The target is a helix-turn-helix protein from Selenomonadaceae.

Target sequence: MANPYYQARLHAAERDTAFESRVSAGAMVGISSTRLYQIERGLQEPHRDELLIMAEVYEAPELLRYYCDMMCPVGRRLRELEEKRPLRE

Starting minibinder sequence: GLRRPEHLEIDLGDGMTLDLEREGKSLGIYFQADDRPVVIQTKASERAVRRFARHIAAIAPRFSAEELRRRVVAAARQRFPDAKIETN

In silico complex, binder last:
């Protein structure tokens, strides 16, 4: 299953082999390898500060959009309203 | 197998799993039980890692998650002296 945090780490690994393992990648983002594994499996959610660090360190701004659109309750609701009720001009 | 960027998930029963994943020149072994995973990173061969996994799978039905977790850590330390082992 393609999890966005997993995919972002794999893309970062194309630029720097330190991201190939969760032990070393976790050290760089300040997240334990056990927690990073669970996040990448969809078993835990990153905190907002962890997400910001992951997006910066992995050079993956798409994680910010994912969080705002899918994980943040306010962002999720706004996206739902915009998709279901396009505004008339 | 594990030569491509893919992983193998082994069901241990009782909601426990053992995942094997290629991580560059290393192999990752992930024991997952409840909220207490064990992460093992080793440069051991795929053959040795698969033998370890078969051993854990064979003993898993006899132990609770806590007991199996301790045995996973102990066996990994014995079999993979190079391993980095991380727990909660």
């Amino acid at each position: 299953m393609a999890n966005p945090y997993y995919q972002a780490r794999l893309h970062a690994a194309e630029r720097d082999t330190a991201f190939e393992s969760r032990v070393s990648a976790g050290a760089m983002v300040g997240i334990s390898s056990t927690r990073l594994y669970q996040i990448e499996r969809g078993l835990q959610e990153p905190h907002r500060d962890e997400l910001l660090i992951m997006a910066e360190v992995y050079e993956a701004p798409e994680l910010l959009r994912y969080y705002c659109d899918m994980m943040c309750p306010v962002g999720r609701r706004l996206r739902e309203l915009e998709e279901k009720r396009p505004l008339r001009e | 197998g594990l030569r491509r960027p893919e992983h193998l998930e082994i069901d241990l029963g009782d909601g426990m799993t053992l995942d094997l994943e290629r991580e560059g020149k290393s192999l990752g072994i992930y024991f997952q039980a409840d909220d207490r995973p064990v992460v093992i990173q080793t440069k051991a061969s795929e053959r040795a890692v698969r033998r370890f996994a078969r051993h854990i799978a064979a003993i898993a039905p006899r132990f609770s998650a806590e007991e199996l977790r301790r045995r996973v850590v102990a066996a990994a330390r014995q079999r993979f002296p190079d391993a980095k082992i991380e727990t909660n």

All structures and binding effects described here were computed rather than measured, so however plausible, they remain predictions.

## Trial 1: V39→A

V39, on the binder's fourth strand, rested against S33 and T34 in a target helix. With alanine in its place, predicted affinity increased, and this variant became the template, the running best on which further mutations were made. A39 still touched target T34, though no longer S33. Elsewhere, binder E23 added contacts with target R22, and binder D19 settled against target Y37 as binder Q32 left it. A smaller side chain may let the sheet sit more comfortably against the helix.

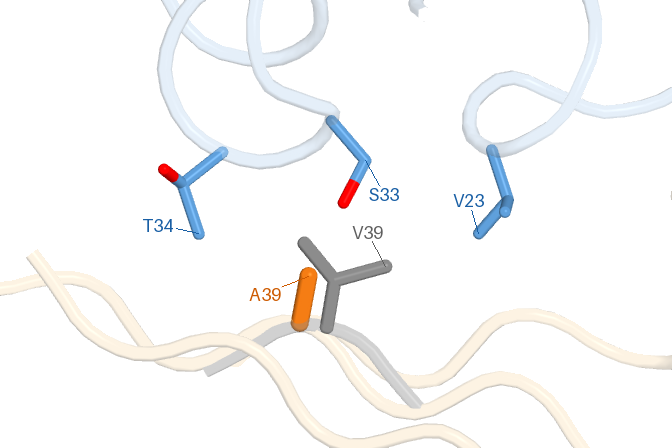
V39→A near target V23, S33 and T34, with the old side chain in gray, the new one in orange and target residues in blue. Only one of the repeated predictions is pictured each time, with dashes for its possible hydrogen bonds; some don't hold up in repeat predictions, and the text doesn't count them.

## Trial 2: D35→N

D35, in a binder loop, only grazed target Q38. Exchanging the acid for its amide left predicted affinity essentially unchanged, and the template was kept. N35 made an equally faint contact with target Q44, so charge probably mattered little at this fringe position.

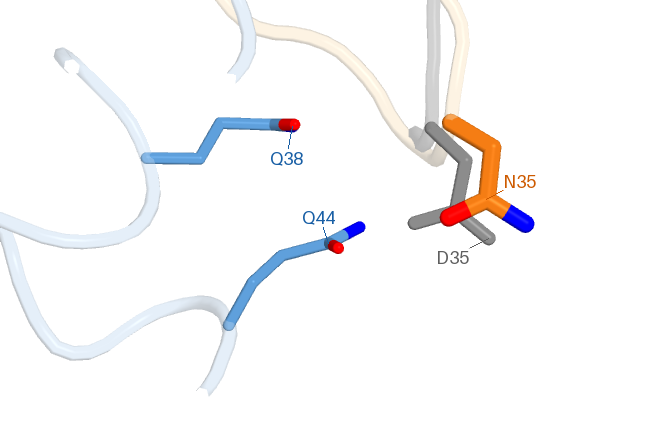
D35→N beside target Q38 and Q44.

## Trial 3: E23→Q

E23, on the binder's second strand, lay against target S21 and R22, forming both a salt bridge with R22 and a hydrogen bond to its backbone. Glutamine was computed to be unfavorable. Q23 kept the S21 contact and the hydrogen bond but lost the salt bridge, and binder E21 lost its hydrogen bond to target Y6. Since glutamine is nearly the same shape as glutamate, the missing charge is the likely cause.

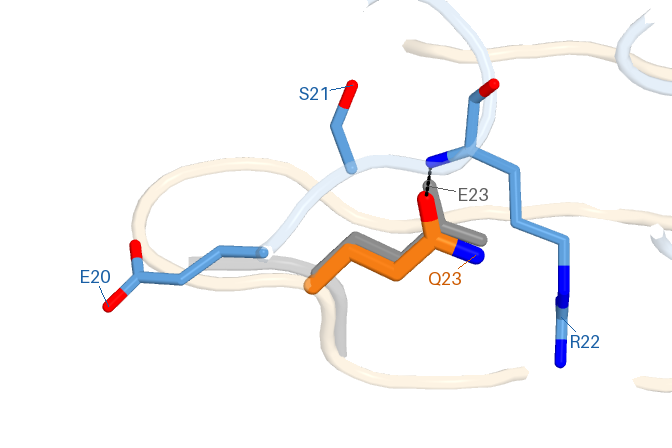
E23→Q with target E20, S21 and R22.

## Trial 4: E21→L

On the same binder strand, E21 formed a hydrogen bond with target Y6 and a salt bridge with target R22. The leucine variant came out far behind in the prediction. It could not be placed reliably on the target, so its contacts are unknown. Leucine can make neither polar interaction and presumably offered too little in exchange.

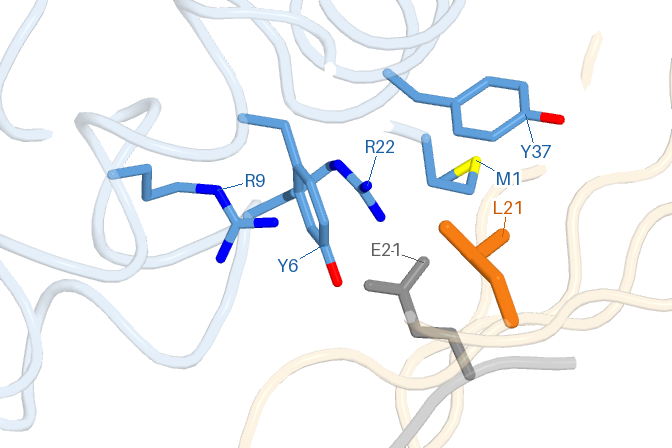
E21→L among target Y6, R9, R22 and Y37.

## Trial 5: D35→N + K84→I

Binder D35 brushed target Q38, while K84, on the binder's fifth strand, scarcely reached target V23. The double mutant outperformed the template in silico, and both mutations were carried forward. I84 packed against V23, N35 lightly touched target Q38 and Q44, and binder N88 gained a backbone hydrogen bond to target T34. Because D35→N alone had been neutral, the gain probably came from giving V23 a hydrophobic partner, although K84→I was not tried separately.

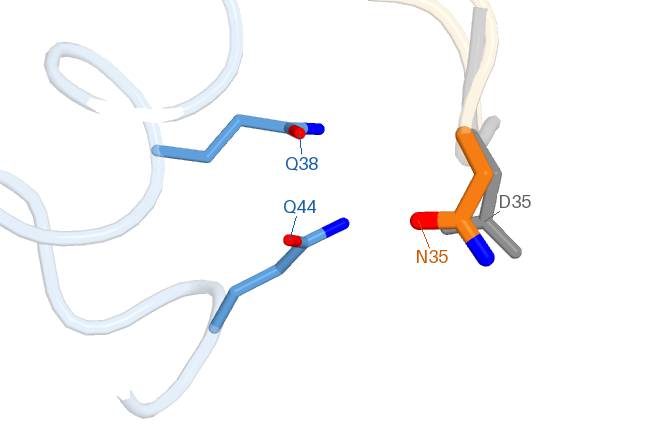
The D35→N mutation of this pair, with target Q38 and Q44.

## Trial 6: E21→F

In the new template, binder E21 still linked target Y6 and R22. Phenylalanine came out about level in the prediction and was not adopted. Its ring lay against target Y6, R22 and Y37, while binder E86 lost its packing against target S33. An aromatic ring suits tyrosine and arginine neighbors, and it may have made up for the lost polar bonds in a way leucine could not.

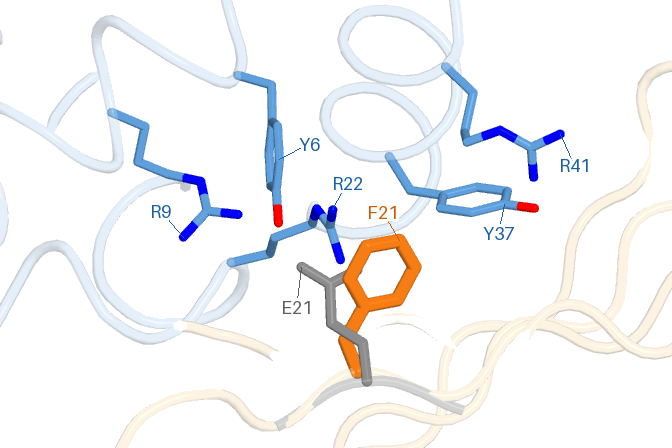
E21→F amid target Y6, R9, R22, Y37 and R41.

## Trial 7: E23→D

Binder E23 touched target S21 and held target R22 by both its backbone and its charged tip. When the side chain was shortened to aspartate, predicted affinity decreased sharply. D23 kept the first two contacts but not the salt bridge. Binder G24 and Q32 gained contacts, whereas binder E21, P37 and A39 lost those with target Y6, Q38 and S33, respectively. Taken with E23→Q, this suggests that the position needs both a negative charge and the reach to deliver it.

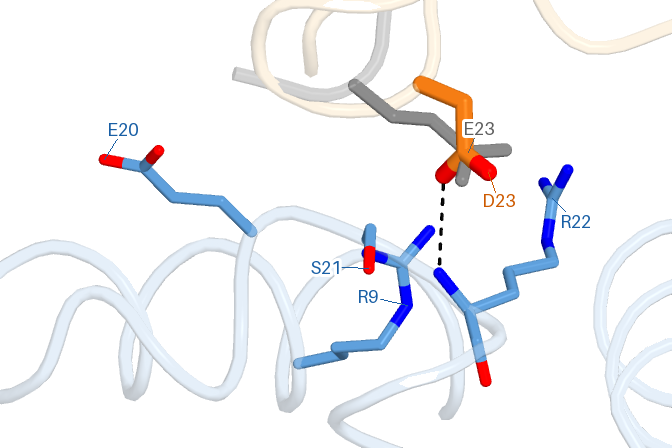
E23→D with target R9, E20, S21 and R22.

## Trial 8: G24→H

G24, in the loop after the binder's second strand, made only marginal contact with target E20. Histidine was computed to be strongly unfavorable, and no dependable bound arrangement emerged to explain why. Glycine allows backbone angles that other residues strain to adopt, so the loop may need that freedom, or may simply lack room for a ring.

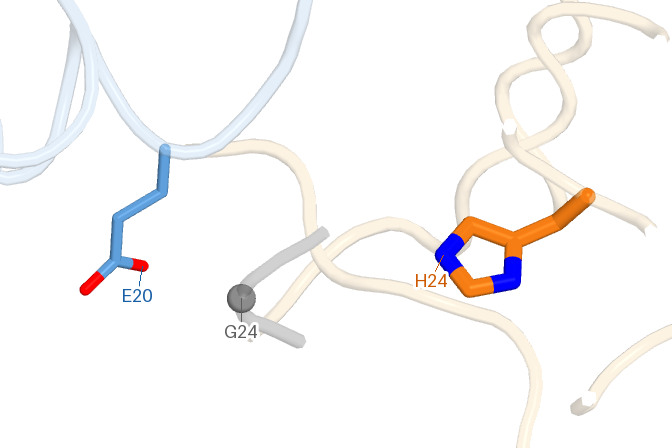
G24→H near target E20, with the variant laid onto the template's pose.

## Trial 9: R4→D + T42→P

Binder R4, in a loop, skimmed target L10 and E20, and binder T42, on the fourth strand, had no consistent target contact. Together the mutations underperformed badly in silico, leaving the binder's placement uncertain. Proline could have disrupted the strand's hydrogen bonding, or aspartate could have repelled target E20, but the two effects cannot be separated.

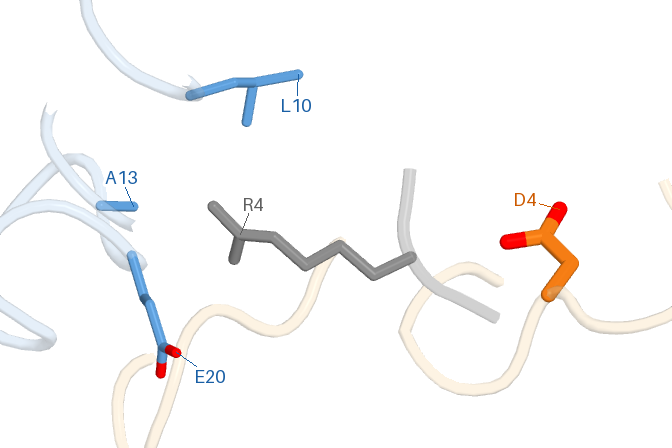
R4→D near target L10, A13 and E20, with the variant superimposed on the template's pose.

## Trial 10: A39→N

By this point binder A39 sat against both S33 and T34 of the target. Asparagine brought a large decrease in predicted affinity. N39 made a hydrogen bond to S33 and still touched T34, and binder Q32 shifted from target L43 to Y37, but binder E21 lost its bond to target Y6 and binder P37 its packing on target Q38. As with valine, extra bulk here probably disturbed the wider fit, at a cost one new hydrogen bond could not repay.

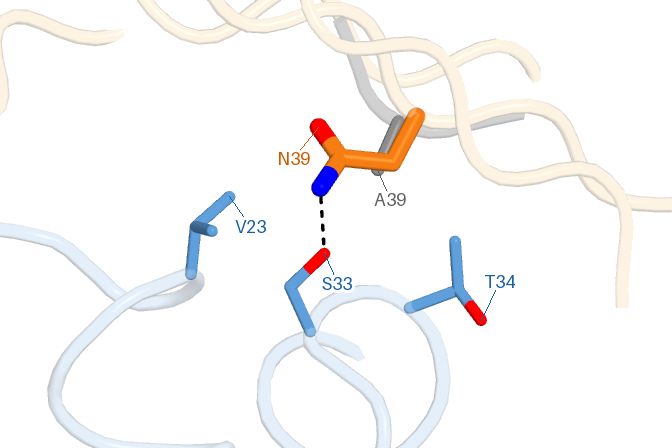
A39→N facing target V23, S33 and T34.

## Trial 11: P37→Q

P37, on the binder's fourth strand, nestled against target T34 and Q38. The glutamine variant came out behind in the prediction. Q37 touched the same two residues, yet binder E21 and N88 lost their hydrogen bonds to target Y6 and T34, and binder Q32 parted from target L43. The longer side chain may have nudged the two surfaces out of alignment.

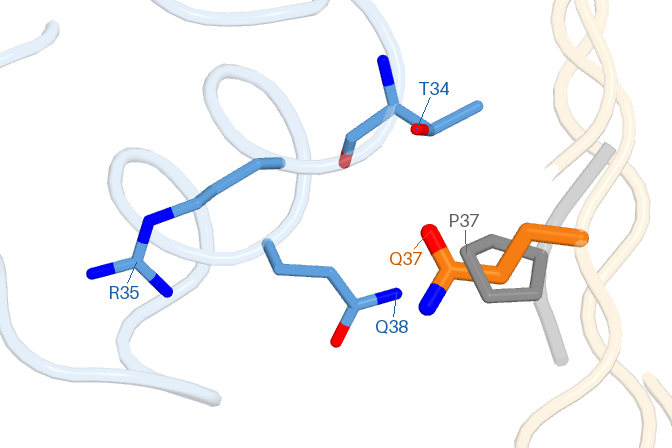
P37→Q with target T34, R35 and Q38.

## Trial 12: P37→A

The same binder proline, still against target T34 and Q38, was next changed to alanine. Predicted affinity increased greatly, and the variant became the template. A37 kept both contacts, and binder N35 gained a backbone hydrogen bond to Q38. Binder N88 also bonded to Q38 and traded its backbone bond to T34 for packing, while binder E86 stopped packing on target S33. A compact residue without proline's rigid ring plausibly let the neighboring loops close around this helix.

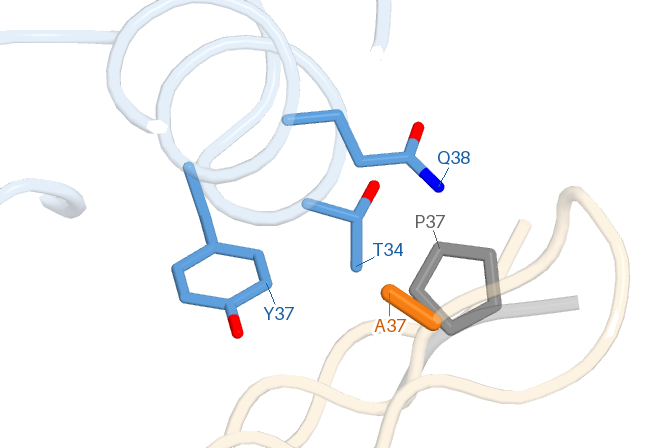
P37→A with target T34, Y37 and Q38.

## Trial 13: E21→Y + E23→T

Both binder glutamates formed salt bridges with target R22, and they also contacted target Y6 and S21, respectively. The double mutant fell far behind the template in the prediction, with no trustworthy model of the complex. Removing both acidic partners of R22 is a reasonable explanation, though neither mutation can be blamed individually.

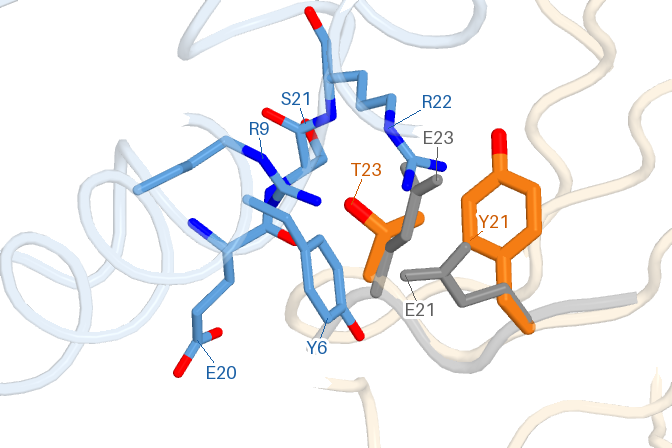
E21→Y + E23→T near target Y6, R9, E20, S21 and R22, with the variant laid onto the template's pose.

## Trial 14: E21→A

Binder E21, bonded to target Y6 and R22, was cut back to a methyl side chain. This was computed to be unfavorable. A21 hardly reached R22 and made no bond to Y6. It apparently gave up glutamate's interactions without supplying the broad packing of phenylalanine.

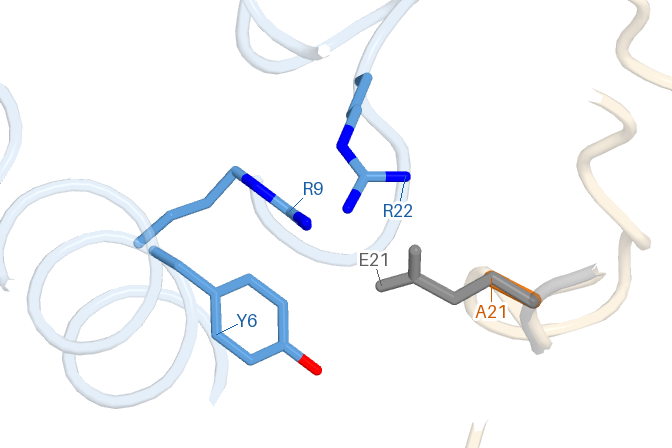
E21→A beside target Y6, R9 and R22.

## Trial 15: D19→L

D19, on the binder's second strand, leaned on target Y37, hydrogen-bonded to it and formed a salt bridge with target R41. Leucine performed about equally in silico, so the template kept aspartate. L19 packed against both target residues, binder Q32 and A37 also met Y37, and binder E21 added packing on target Y6. Nonpolar contact seems to have roughly balanced the lost polar bonds.

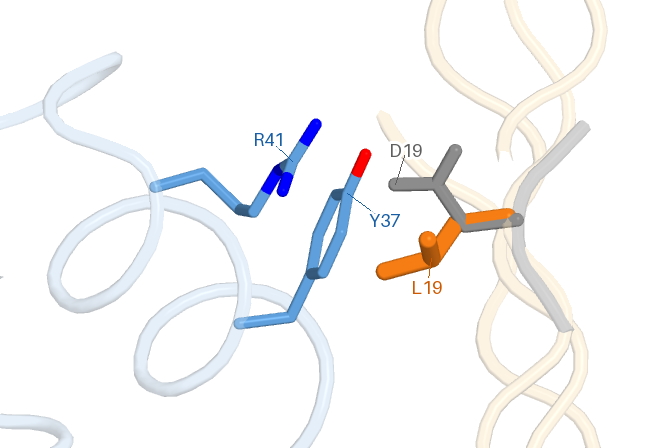
D19→L with target Y37 and R41.

## Trial 16: T17→S

T17, on the same binder strand, had only a glancing contact with target Y37. Serine was computed to be neutral and was not carried forward. S17 touched Y37 just as lightly, and binder E21 gained some packing on target Y6. Threonine's methyl group probably contributed little.

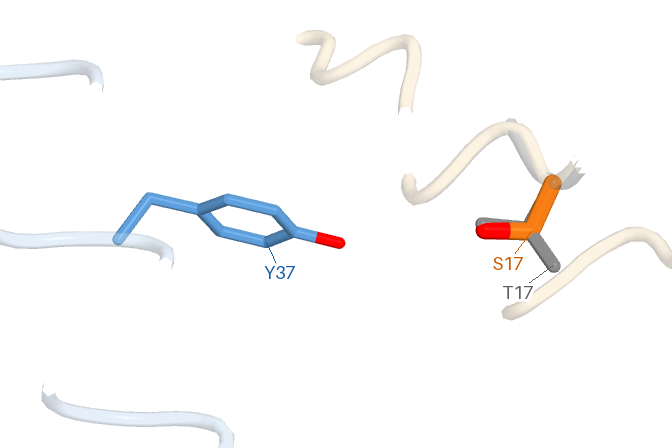
T17→S beside target Y37.

## The resulting design

The best design overall was that of trial 12, which carried D35→N + P37→A + V39→A + K84→I. It came out far ahead of the starting design in the prediction, and its interface was modelled with confidence.

Final sequence: GLRRPEHLEIDLGDGMTLDLEREGKSLGIYFQADNRAVAIQTKASERAVRRFARHIAAIAPRFSAEELRRRVVAAARQRFPDAIIETN

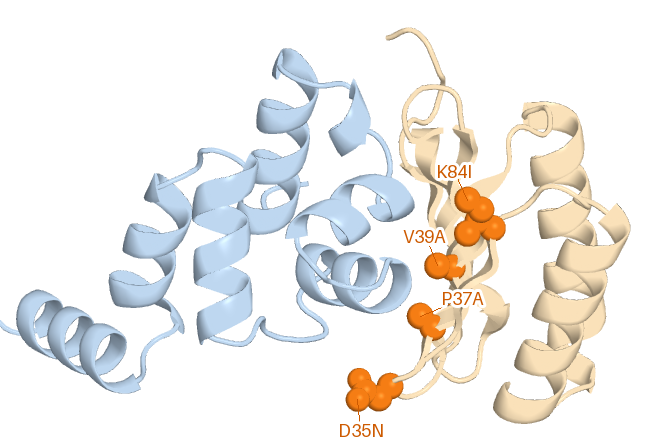
The whole final complex, with the target in pale blue, the binder in pale orange and the side chains that differ from the start as orange spheres.

## What this target wants from a binder

The predictions favor a sheet that surrounds target R22, here with binder E21, E23 and Y30. Binder position 23 did best with glutamate's charge and length, while position 21 accepted glutamate or phenylalanine. Binder E9 and D19 paired with target R41, although leucine served about as well at 19.

Opposite target S33, T34 and Q38, the predictions favor small side chains, with alanine at binder positions 37 and 39. Around them, binder Q32, N35, E86 and N88 supplied hydrogen bonds. Target V23 appears to suit a hydrophobic partner such as binder I84, alongside binder Q41, which also bonded to target S21. Binder E9, Y30, Q32, Q41, E86 and N88 were never varied, so their roles rest on modelled contacts alone.

In the binder, the predictions argue against shortening or neutralizing E23, placing leucine or alanine at 21, adding bulk at 37 or 39, replacing G24 with histidine, and making either R4→D + T42→P or E21→Y + E23→T.